Client: The target is bacterial dynein regulation protein LC7: MLNPQLSTLVITPEGIQRITVLLNELQSETNAKSILLVEKSGQHLAMVGEESPHVMALAALVVGAFSSTREIARLLGEAEFKTMFQQGSKLNIFISLLDSQDLITVIFDERTTLGMIKLKTQQMTKKISDEVRAMSSSGAQGHGPWR

The starting nanobody is: DVQLVESGGGLVQAGGSLRLSCAASGFTDSSDSWYWGRQAPGKGREWVSGIYPSGRIIAYASSVKGRFTISRDNAKNTLYLQMNNLKPEDTALYYCVKANFFNFAYMGDPSKYDYWGQGTQVTVSS

Structure prediction before any mutation:
């Protein structure tokens, strides 16, 4: 095992498709440019909106950036930060932590607002977390002796 | 110059096992995802199982979950599929695909990706 603290994650095509529907709804409601679901080790699981040849690198960097804020939280006596916002001159990034410890990453510009992004993302986080949990539970519910 | 070569197919009785391999040449490529697809005679292509670069994140189609195990050896640039409790409906041409990420909307269409093999035949007799 490359990282003994990370268990095997079993995903399903059907579960990823259901998550993609939720991400499309979020994009439609917010007018975001793109939205990524990033697994906690830095692999993207789903993406909607504008495609990028850099999606793999972006997913890894987003997890790294968010993980570094955990050390900031520890120094300040905070249990953990739930969100992170980066403002650029043309693009903004909003990152939200799911209960599964995966990240929703929303990339947006001036056609929407941080307030809209925060509100709609918060409304969606439980649904997305539930779909991630359902995939893991379905993969873990084997019928044979080797589960 | 990139090639994917599948092997390990053959004729097997129902309930039997086979292990498929897919060897990649021309890559330094621990960064790609892999998947197995299959196509039965007269039927559409079916996405079977996929594995992310680290080997930690894996996916199975519901029809094979619990019977098939996907794995990869990044040092050997090789993808594996251990197929147990084989059924006649598993009879198909099995092919591997190498991609920088999964897109399940493609449902195992290898023409949507840069690299795929020609396949190895698996035949399961009743």
């Amino acid at each position: 095992m490359l990282n003994p603290q990370l268990s095997t994650l079993v995903i399903t095509p059907e579960g990823i498709q259901r998550i993609t529907v939720l991400l499309n709804e979020l994009q439609s409601e917010t007018n975001a440019k793109s939205i990524l679901l990033v697994e906690k080790s830095g692999q993207h699981l789903a993406m909607v909106g504008e495609e990028s040849p850099h999606v793999m690198a972006l997913a890894a960097l987003v997890v790294g950036a968010f993980s570094s804020t955990r050390e900031i939280a520890r120094l300040l006596g905070e249990a953990e930060f739930k969100t992170m916002f980066q403002q650029g001159s043309k693009l903004n990034i909003f990152i939200s932590l799911l209960d599964s410890q995966d990240l929703i990453t929303v990339i947006f510009d001036e056609r929407t607002t941080l307030g809209m992004i925060k509100l709609k993302t918060q409304q969606m986080t439980k649904k997305i977390s539930d779909e991630v949990r359902a995939m893991s539970s379905s993969g873990a519910q084997g019928h044979g002796p080797w589960r | 110059d990139v090639q994917l070569v599948e092997s390990g197919g053959g004729l097997v009785q129902a309930g039997g096992s086979l292990r498929l391999s897919c060897a990649a040449s021309g890559f330094t490529d621990s960064s790609d995802s892999w998947y197995w697809g299959r196509q039965a005679p007269g039927k559409g292509r079916e996405w079977v199982s996929g594995i992310y670069p680290s080997g930690r994140i894996i996916a199975y189609a519901s029809s094979v979950k619990g019977r098939f195990t996907i794995s990869r050896d990044n040092a050997k640039n090789t993808l594996y599929l251990q197929m147990n409790n084989l059924k006649p409906e598993d009879t198909a041409l099995y092919y591997c695909v190498k991609a920088n990420f999964f897109n399940f909307a493609y449902m195992g269409d290898p023409s949507k990706y840069d690299y795929w093999g020609q396949g190895t035949q698996v035949t399961v007799s009743s």

Consultant: Every structure here is a computed model of binder and target, so the binding outcomes are predictions, not measurements.

Client: Numbering each chain sequentially, the first step is S54G/I58M/F101Y/F104G. What happens?

Consultant: It is predicted to bind better and becomes the running best. In the binder's CDR3, Phe104 lay against target Ile11, Pro13 and Ile16. With the pose shifted, Gly104 instead forms a backbone hydrogen bond with target Leu45, perhaps because losing the ring lets the main chains approach. Tyr101 trades target His44 for Glu51 and the Ser52 backbone, keeping Val55. In CDR2, Gly54 grazes target Gln43, while Met58 preserves isoleucine's backbone pairing with target Leu9 and Ile11. No single mutation can take the credit.

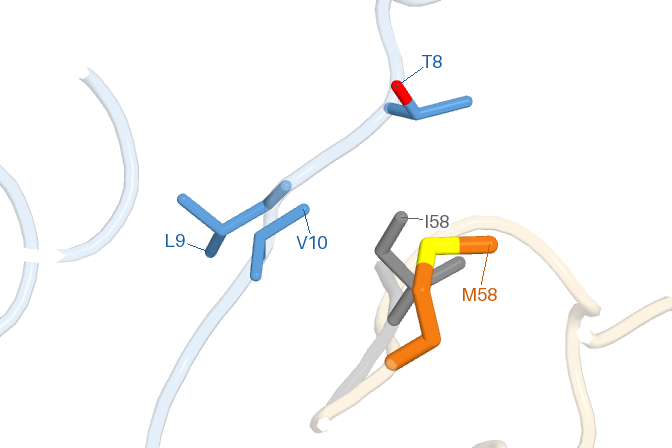
I58M beside target Thr8, Leu9 and Val10, with the old side chain gray, the new one orange and target residues blue. Here and below, any dashes link polar atoms that lie close in one sampled model; the text counts only contacts that most of the models share.

Client: What about I57V/A105Y?

Consultant: This pair is predicted to impair binding greatly. Val57 keeps the same neighbors as isoleucine. Tyr105 reaches target Met47 but loses alanine's backbone hydrogen bond to target Gln17. The binder shifts, and its Arg56 loses a salt bridge with target Glu39. The larger ring may displace the loop, though the shorter valine could also contribute.

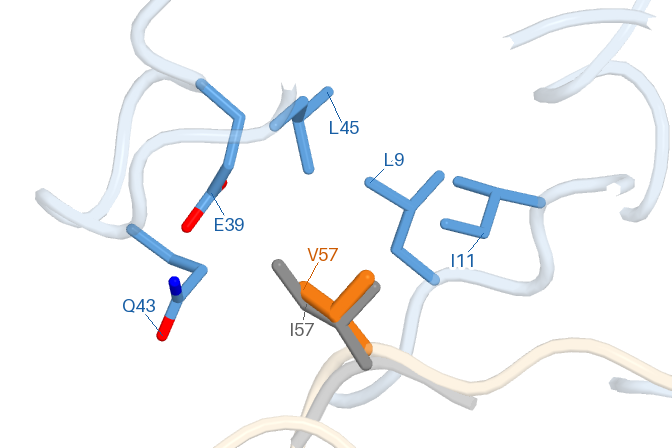
I57V among target Leu9, Ile11, Glu39, Gln43 and Leu45.

Client: How does P53L/R56H/F102L/A105T fare?

Consultant: It is predicted to bind far worse, and no reliable pose emerges. In the running best, binder Pro53, Phe102 and Ala105 rest on target Met56, His44 and Thr20, respectively, and Arg56 pairs with target Glu39. Histidine is shorter and mostly uncharged, so it probably replaces arginine poorly.

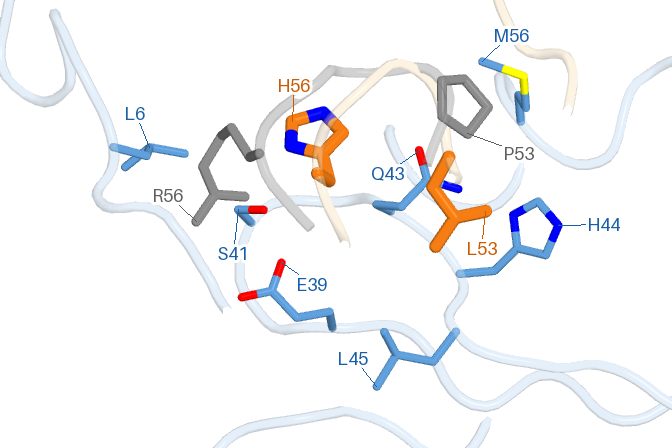
R56H and P53L laid onto the earlier pose, near target Glu39, Ser41 and Met56.

Client: And S30R/Y101F?

Consultant: That is predicted to improve binding, making it the new running best. Binder position 30 has no stable target contact as serine or arginine. Restoring Phe101 gives up the hydrogen bond to the target's Ser52 backbone but adds Met47 to its contacts with Glu51 and Val55. A nonpolar ring may suit that methionine and valine better, although an indirect effect of Arg30 remains possible.

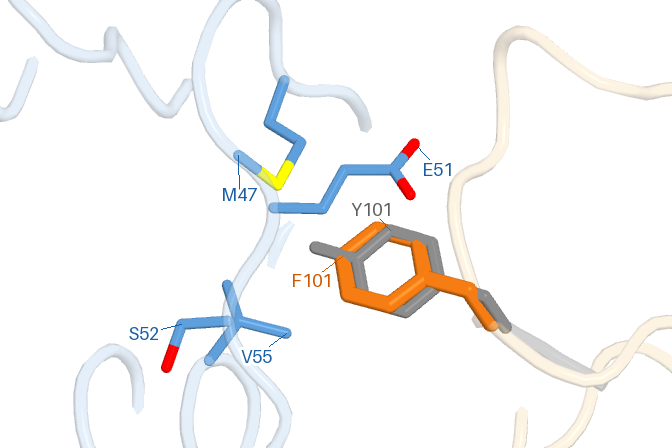
Y101F with target Met47, Glu51, Ser52 and Val55.

Client: What does Y52W/R56Y/F101Y/N103W do?

Consultant: The variant is predicted to bind much worse. Tyr56 cannot keep arginine's salt bridge. Asn103 hydrogen-bonded to the target's Met47 backbone, whereas Trp103 moves to target Ile11, Pro13 and Ile16. Trp52 and Tyr101 also change hydrogen-bond partners, and binder Gly104 loses its backbone pairing. New contacts form in the shifted pose, but apparently do not repay these losses.

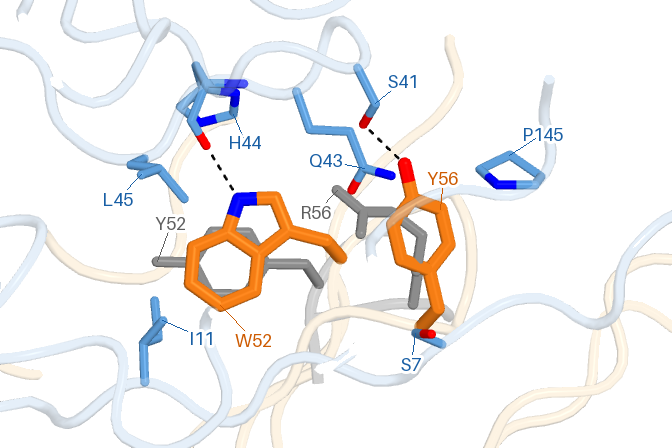
R56Y and Y52W near target Ser7, Ile11, Ser41, His44 and Leu45.

Client: How about S31I/F101K?

Consultant: It is predicted to bind worse. Ile31 loses serine's contact with target Met56. Lys101 gains a salt bridge with target Glu51 but gives up the ring's packing on Met47 and Val55, and binder Phe102 and Asn103 lose hydrogen bonds as the pose moves. Charged groups must shed water to pair, so a salt bridge need not compensate for lost nonpolar packing.

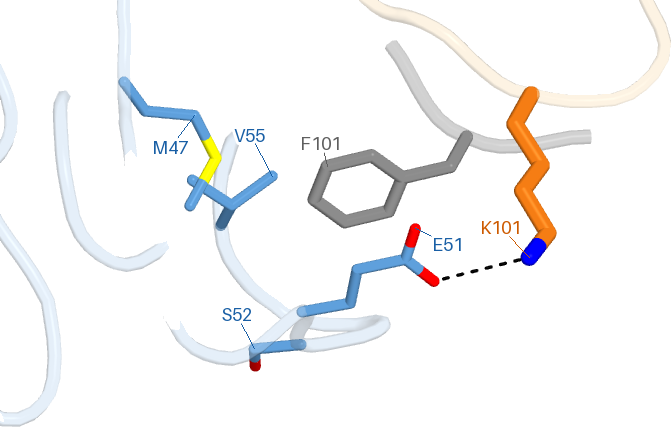
F101K beside target Met47, Glu51 and Val55.

Client: What comes of Y52K/G55L/F102Q/M107Y?

Consultant: These mutations are predicted to impair binding severely, leaving the binder's placement uncertain. Previously, Tyr52 lay against target Ile11, Gln43 and Leu45, Phe102 against His44, and Met107 against Pro13 and Ile16, while Gly55 had no lasting contact. Swapping two rings for flexible polar chains plausibly costs packing, but the causes cannot be separated.

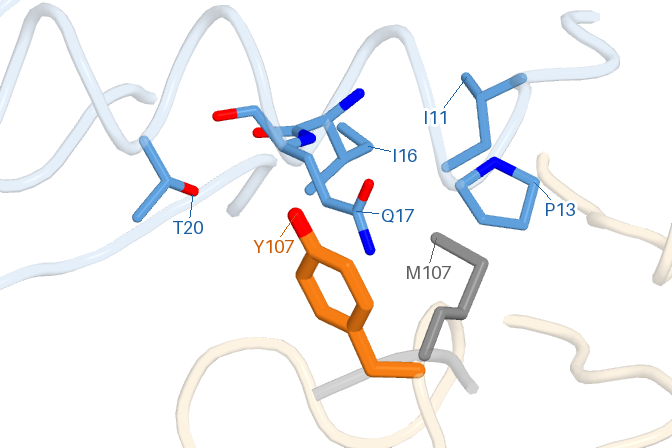
M107Y near target Ile11, Pro13, Ile16 and Thr20.

Client: And Y52R/G54N/M58I/M107I?

Consultant: This is predicted to bind far worse, with no dependable pose from which to read contacts. Arg52 puts a charge where tyrosine met the target's nonpolar Ile11 and Leu45, and Asn54 adds bulk near target Gln43. Both methionines become branched isoleucines, which may adapt less readily around target Val10 and Pro13.

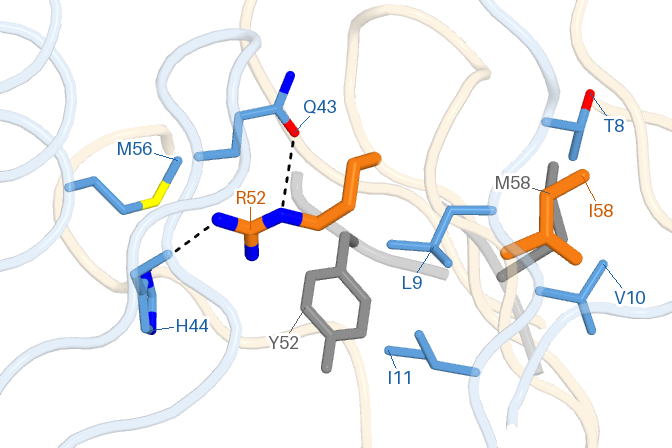
Y52R and M58I with target Thr8, Val10, Ile11 and Gln43.

Client: What happens with S31D/Y52K/G54Y/M58I?

Consultant: It is predicted to impair binding heavily, and its pose is unresolved. Lys52 removes the tyrosine that both packed on target Leu45 and hydrogen-bonded to its backbone. Asp31 brings charge near target Met56, Tyr54 replaces a flexible glycine, and Ile58 restores the starting residue. Losing Tyr52 is a plausible cause, though it is not isolated.

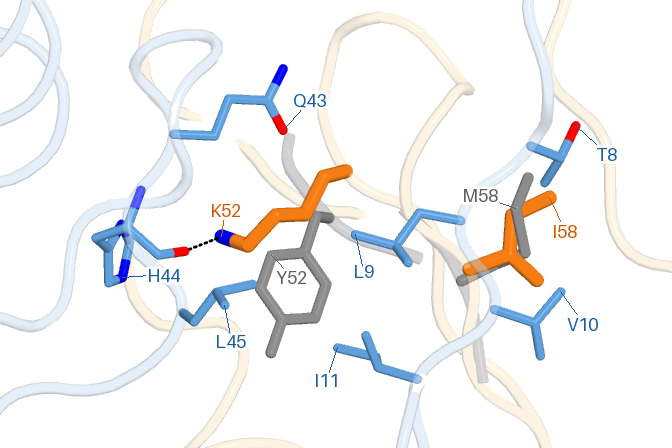
M58I and Y52K near target Val10, Ile11, Gln43 and Leu45.

Client: How does Y52V/G54R/R56V/F101L compare?

Consultant: It is predicted to bind much worse than the running best. In a shifted pose, Val52 retains only target Gln43, Val56 merely brushes target Leu9 and Ser41, and Leu101 keeps only target Val55. Arg54 adds little contact. The smaller side chains seem unable to span the surfaces their predecessors covered.

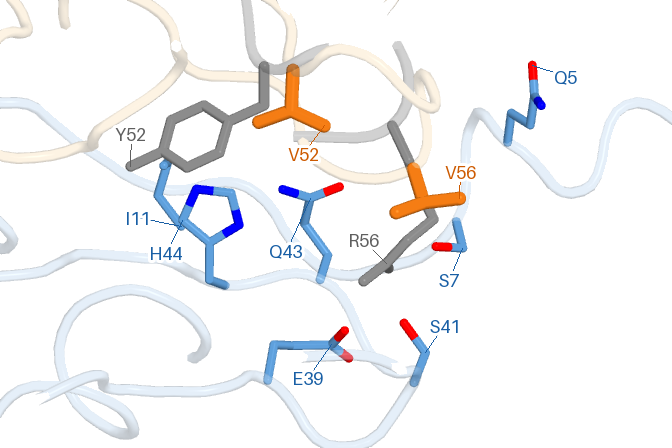
R56V and Y52V beside target Ile11, Glu39, Ser41 and Gln43.

Client: What about G55L/Y106W?

Consultant: The pair is predicted to bind far worse and gives no trustworthy pose. Binder Tyr106 hydrogen-bonded to target Glu51, and tryptophan is bulkier and lacks the hydroxyl. Gly55 made no stable contact, but glycine allows backbone turns that leucine disfavors, so loop shape could also matter.

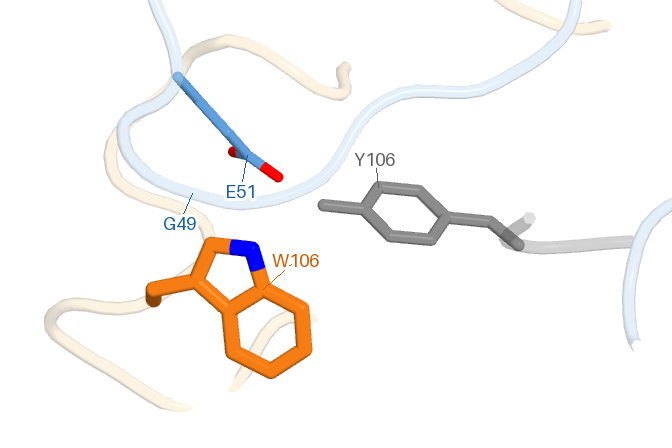
Y106W superimposed on the earlier pose, with target Gly49 and Glu51.

Client: And S31A/P53Y/N103Y/A105P?

Consultant: This step is predicted to impair binding greatly. Tyr53 gains a hydrogen bond to target His44, but Ala31 loses target Met56, and Tyr103 leaves target Met47 for Pro13 and Ile16. Pro105 loses alanine's hold on target Gln17 and Thr20, possibly because proline has no backbone NH to donate. In the altered pose, binder Phe101 also leaves target Met47 and Glu51.

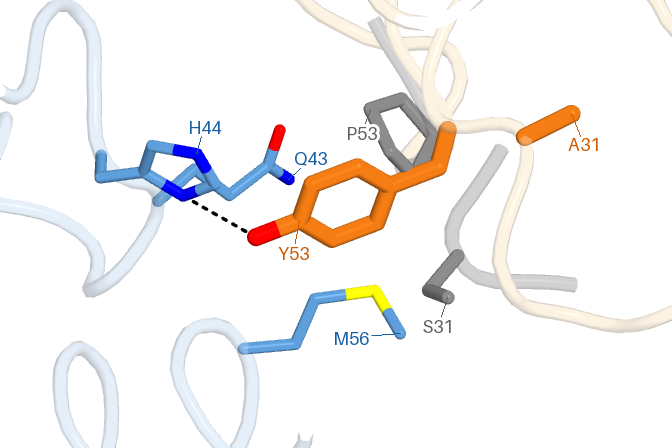
P53Y and S31A near target Gln43, His44 and Met56.

Client: What does R56H/N103L give?

Consultant: A design predicted to bind much worse. His56 hydrogen-bonds to target Glu39 and Ser41, but lacks arginine's salt bridge and its reach to the Ser7 backbone. Leu103 cannot make asparagine's side-chain hydrogen bond, and moves from target Met47 to Ile11 as the pose changes. Both mutations remove polar links that may position the loops.

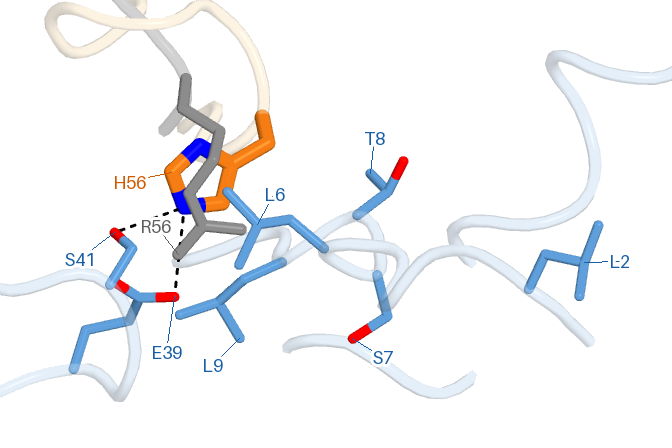
R56H with target Ser7, Leu9, Glu39 and Ser41.

Client: How about M58I/F101Y?

Consultant: That is predicted to impair binding. Ile58 keeps methionine's packing on target Thr8 and Val10 and its backbone pairing, so those contacts explain little, though neighboring binder Ala59 loses target Pro13. Tyr101 leaves target Met47, Glu51 and Val55 for the target's Pro53. This fits the earlier suggestion that phenylalanine suits the patch better.

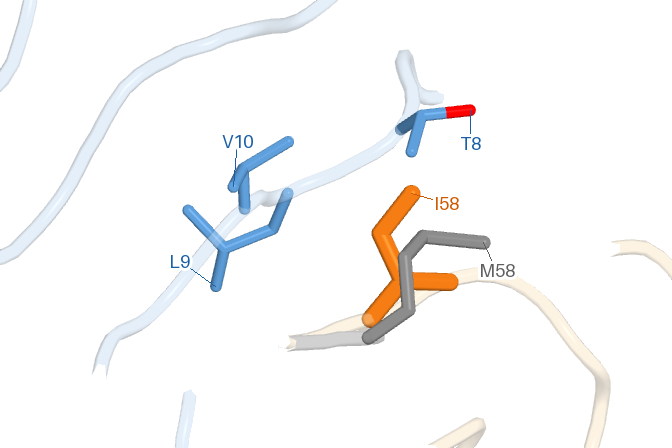
M58I alongside target Thr8, Leu9 and Val10.

Client: What follows from S31L/R56T/F101N/N103L?

Consultant: The result is predicted to bind far worse. Leu31 still meets target Met56, but Thr56 retains only the backbone bond with target Leu9. Asn101 exchanges ring packing for a hydrogen bond to the target's Met47 backbone, and Leu103 moves to target Pro13 and Ile16. Binder Phe102 and Gly104 lose their backbone bonds, suggesting that CDR3 slips out of alignment.

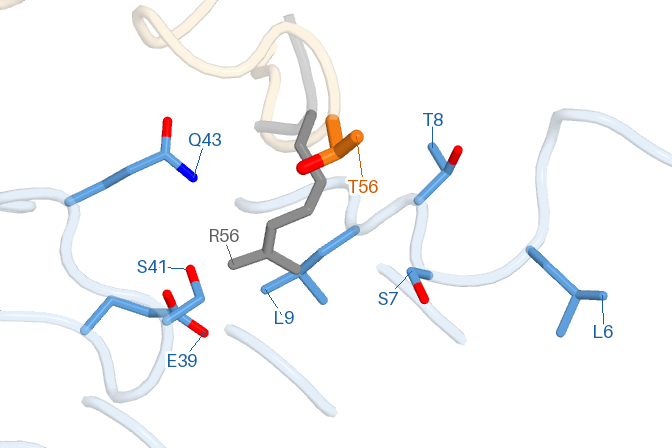
R56T near target Ser7, Leu9, Glu39 and Ser41.

Client: And S31R/G55S/R56L/F101L?

Consultant: Together they are predicted to impair binding severely, with no convincing placement on the target. Leu56 offers nothing polar to target Glu39 or Ser41, and Leu101 lacks the ring that spanned target Met47 and Val55. Bulky Arg31 beside target Met56, or reduced flexibility at Ser55, could add to the cost.

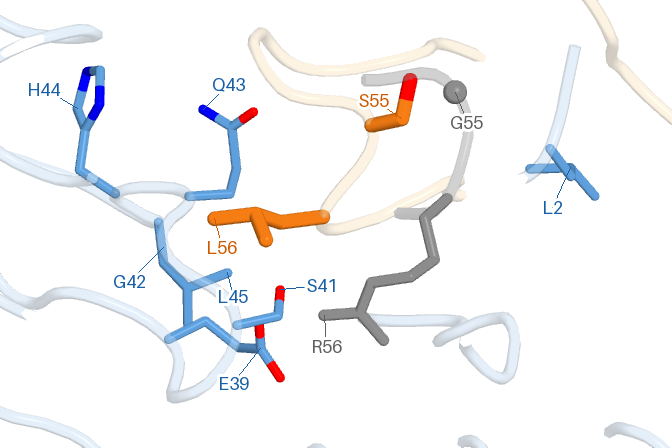
R56L and G55S overlaid on the earlier pose, near target Glu39, Ser41 and Gln43.

Client: What happens with S31A/Y52S?

Consultant: It is predicted to bind much worse. Ala31 only skims target Met56. Ser52 keeps target Gln43 but loses Ile11 and Leu45, including the backbone hydrogen bond, and binder Pro53, Ile57 and Met58 each lose packing as the pose shifts. A hydroxyl without the ring's reach seems insufficient, although Ala31 may share responsibility.

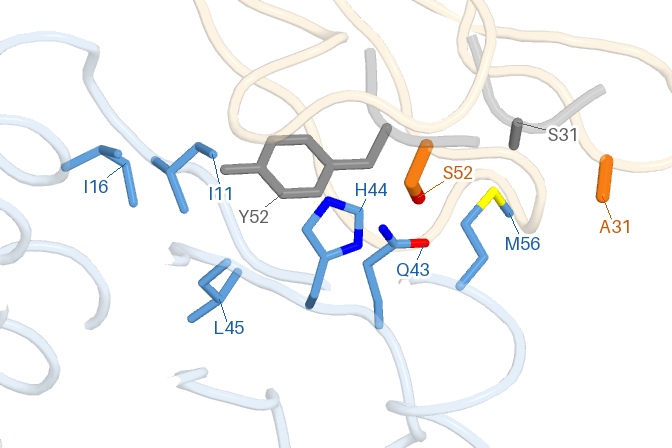
Y52S and S31A with target Ile11, Gln43, Leu45 and Met56.

Client: Which design is best overall?

Consultant: The one from the fourth step, which carries S30R/S54G/I58M/F104G relative to the start. It is predicted to bind far better than the starting nanobody, with a confidently modeled interface.

Its sequence is: DVQLVESGGGLVQAGGSLRLSCAASGFTDRSDSWYWGRQAPGKGREWVSGIYPGGRIMAYASSVKGRFTISRDNAKNTLYLQMNNLKPEDTALYYCVKANFFNGAYMGDPSKYDYWGQGTQVTVSS

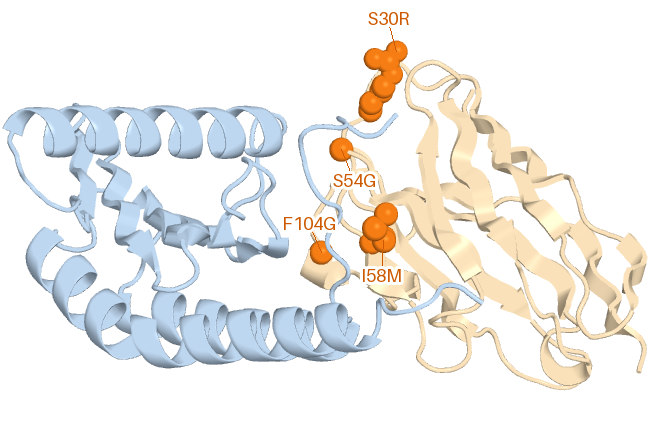
The whole final complex, with the target pale blue, the binder pale orange and side chains that differ from the start as orange spheres.

Client: So what does this target want from a binder?

Consultant: The predictions favor backbone pairing by two loops: binder Arg56 and Met58 with target Leu9 and Ile11, and binder Gly104 with target Leu45. Because the mutations always come in groups, individual side-chain preferences are inferences.

In CDR2, they favor a long, positive Arg56 reaching target Glu39, Ser41 and Ser7, an aromatic Tyr52 against target Ile11, Gln43 and Leu45, and nonpolar Ile57 and Met58 alongside. Every variant replacing Tyr52 or Arg56 is predicted to bind far worse.

In CDR3, they favor a nonpolar Phe101 ring on target Met47 and Val55, Phe102 on target His44, and a compact, polar Asn103 bonding to the target's Met47 backbone. Small Gly104 and Ala105 follow, then Tyr106 bonding to target Glu51 and flexible Met107 against target Pro13 and Ile16.

The predictions argue against shrinking or charging the binder's rings at 52 and 101, putting leucine or aromatics at 103, and adding bulk at 55 or 105. They also disfavor gaining a contact at the price of the existing network.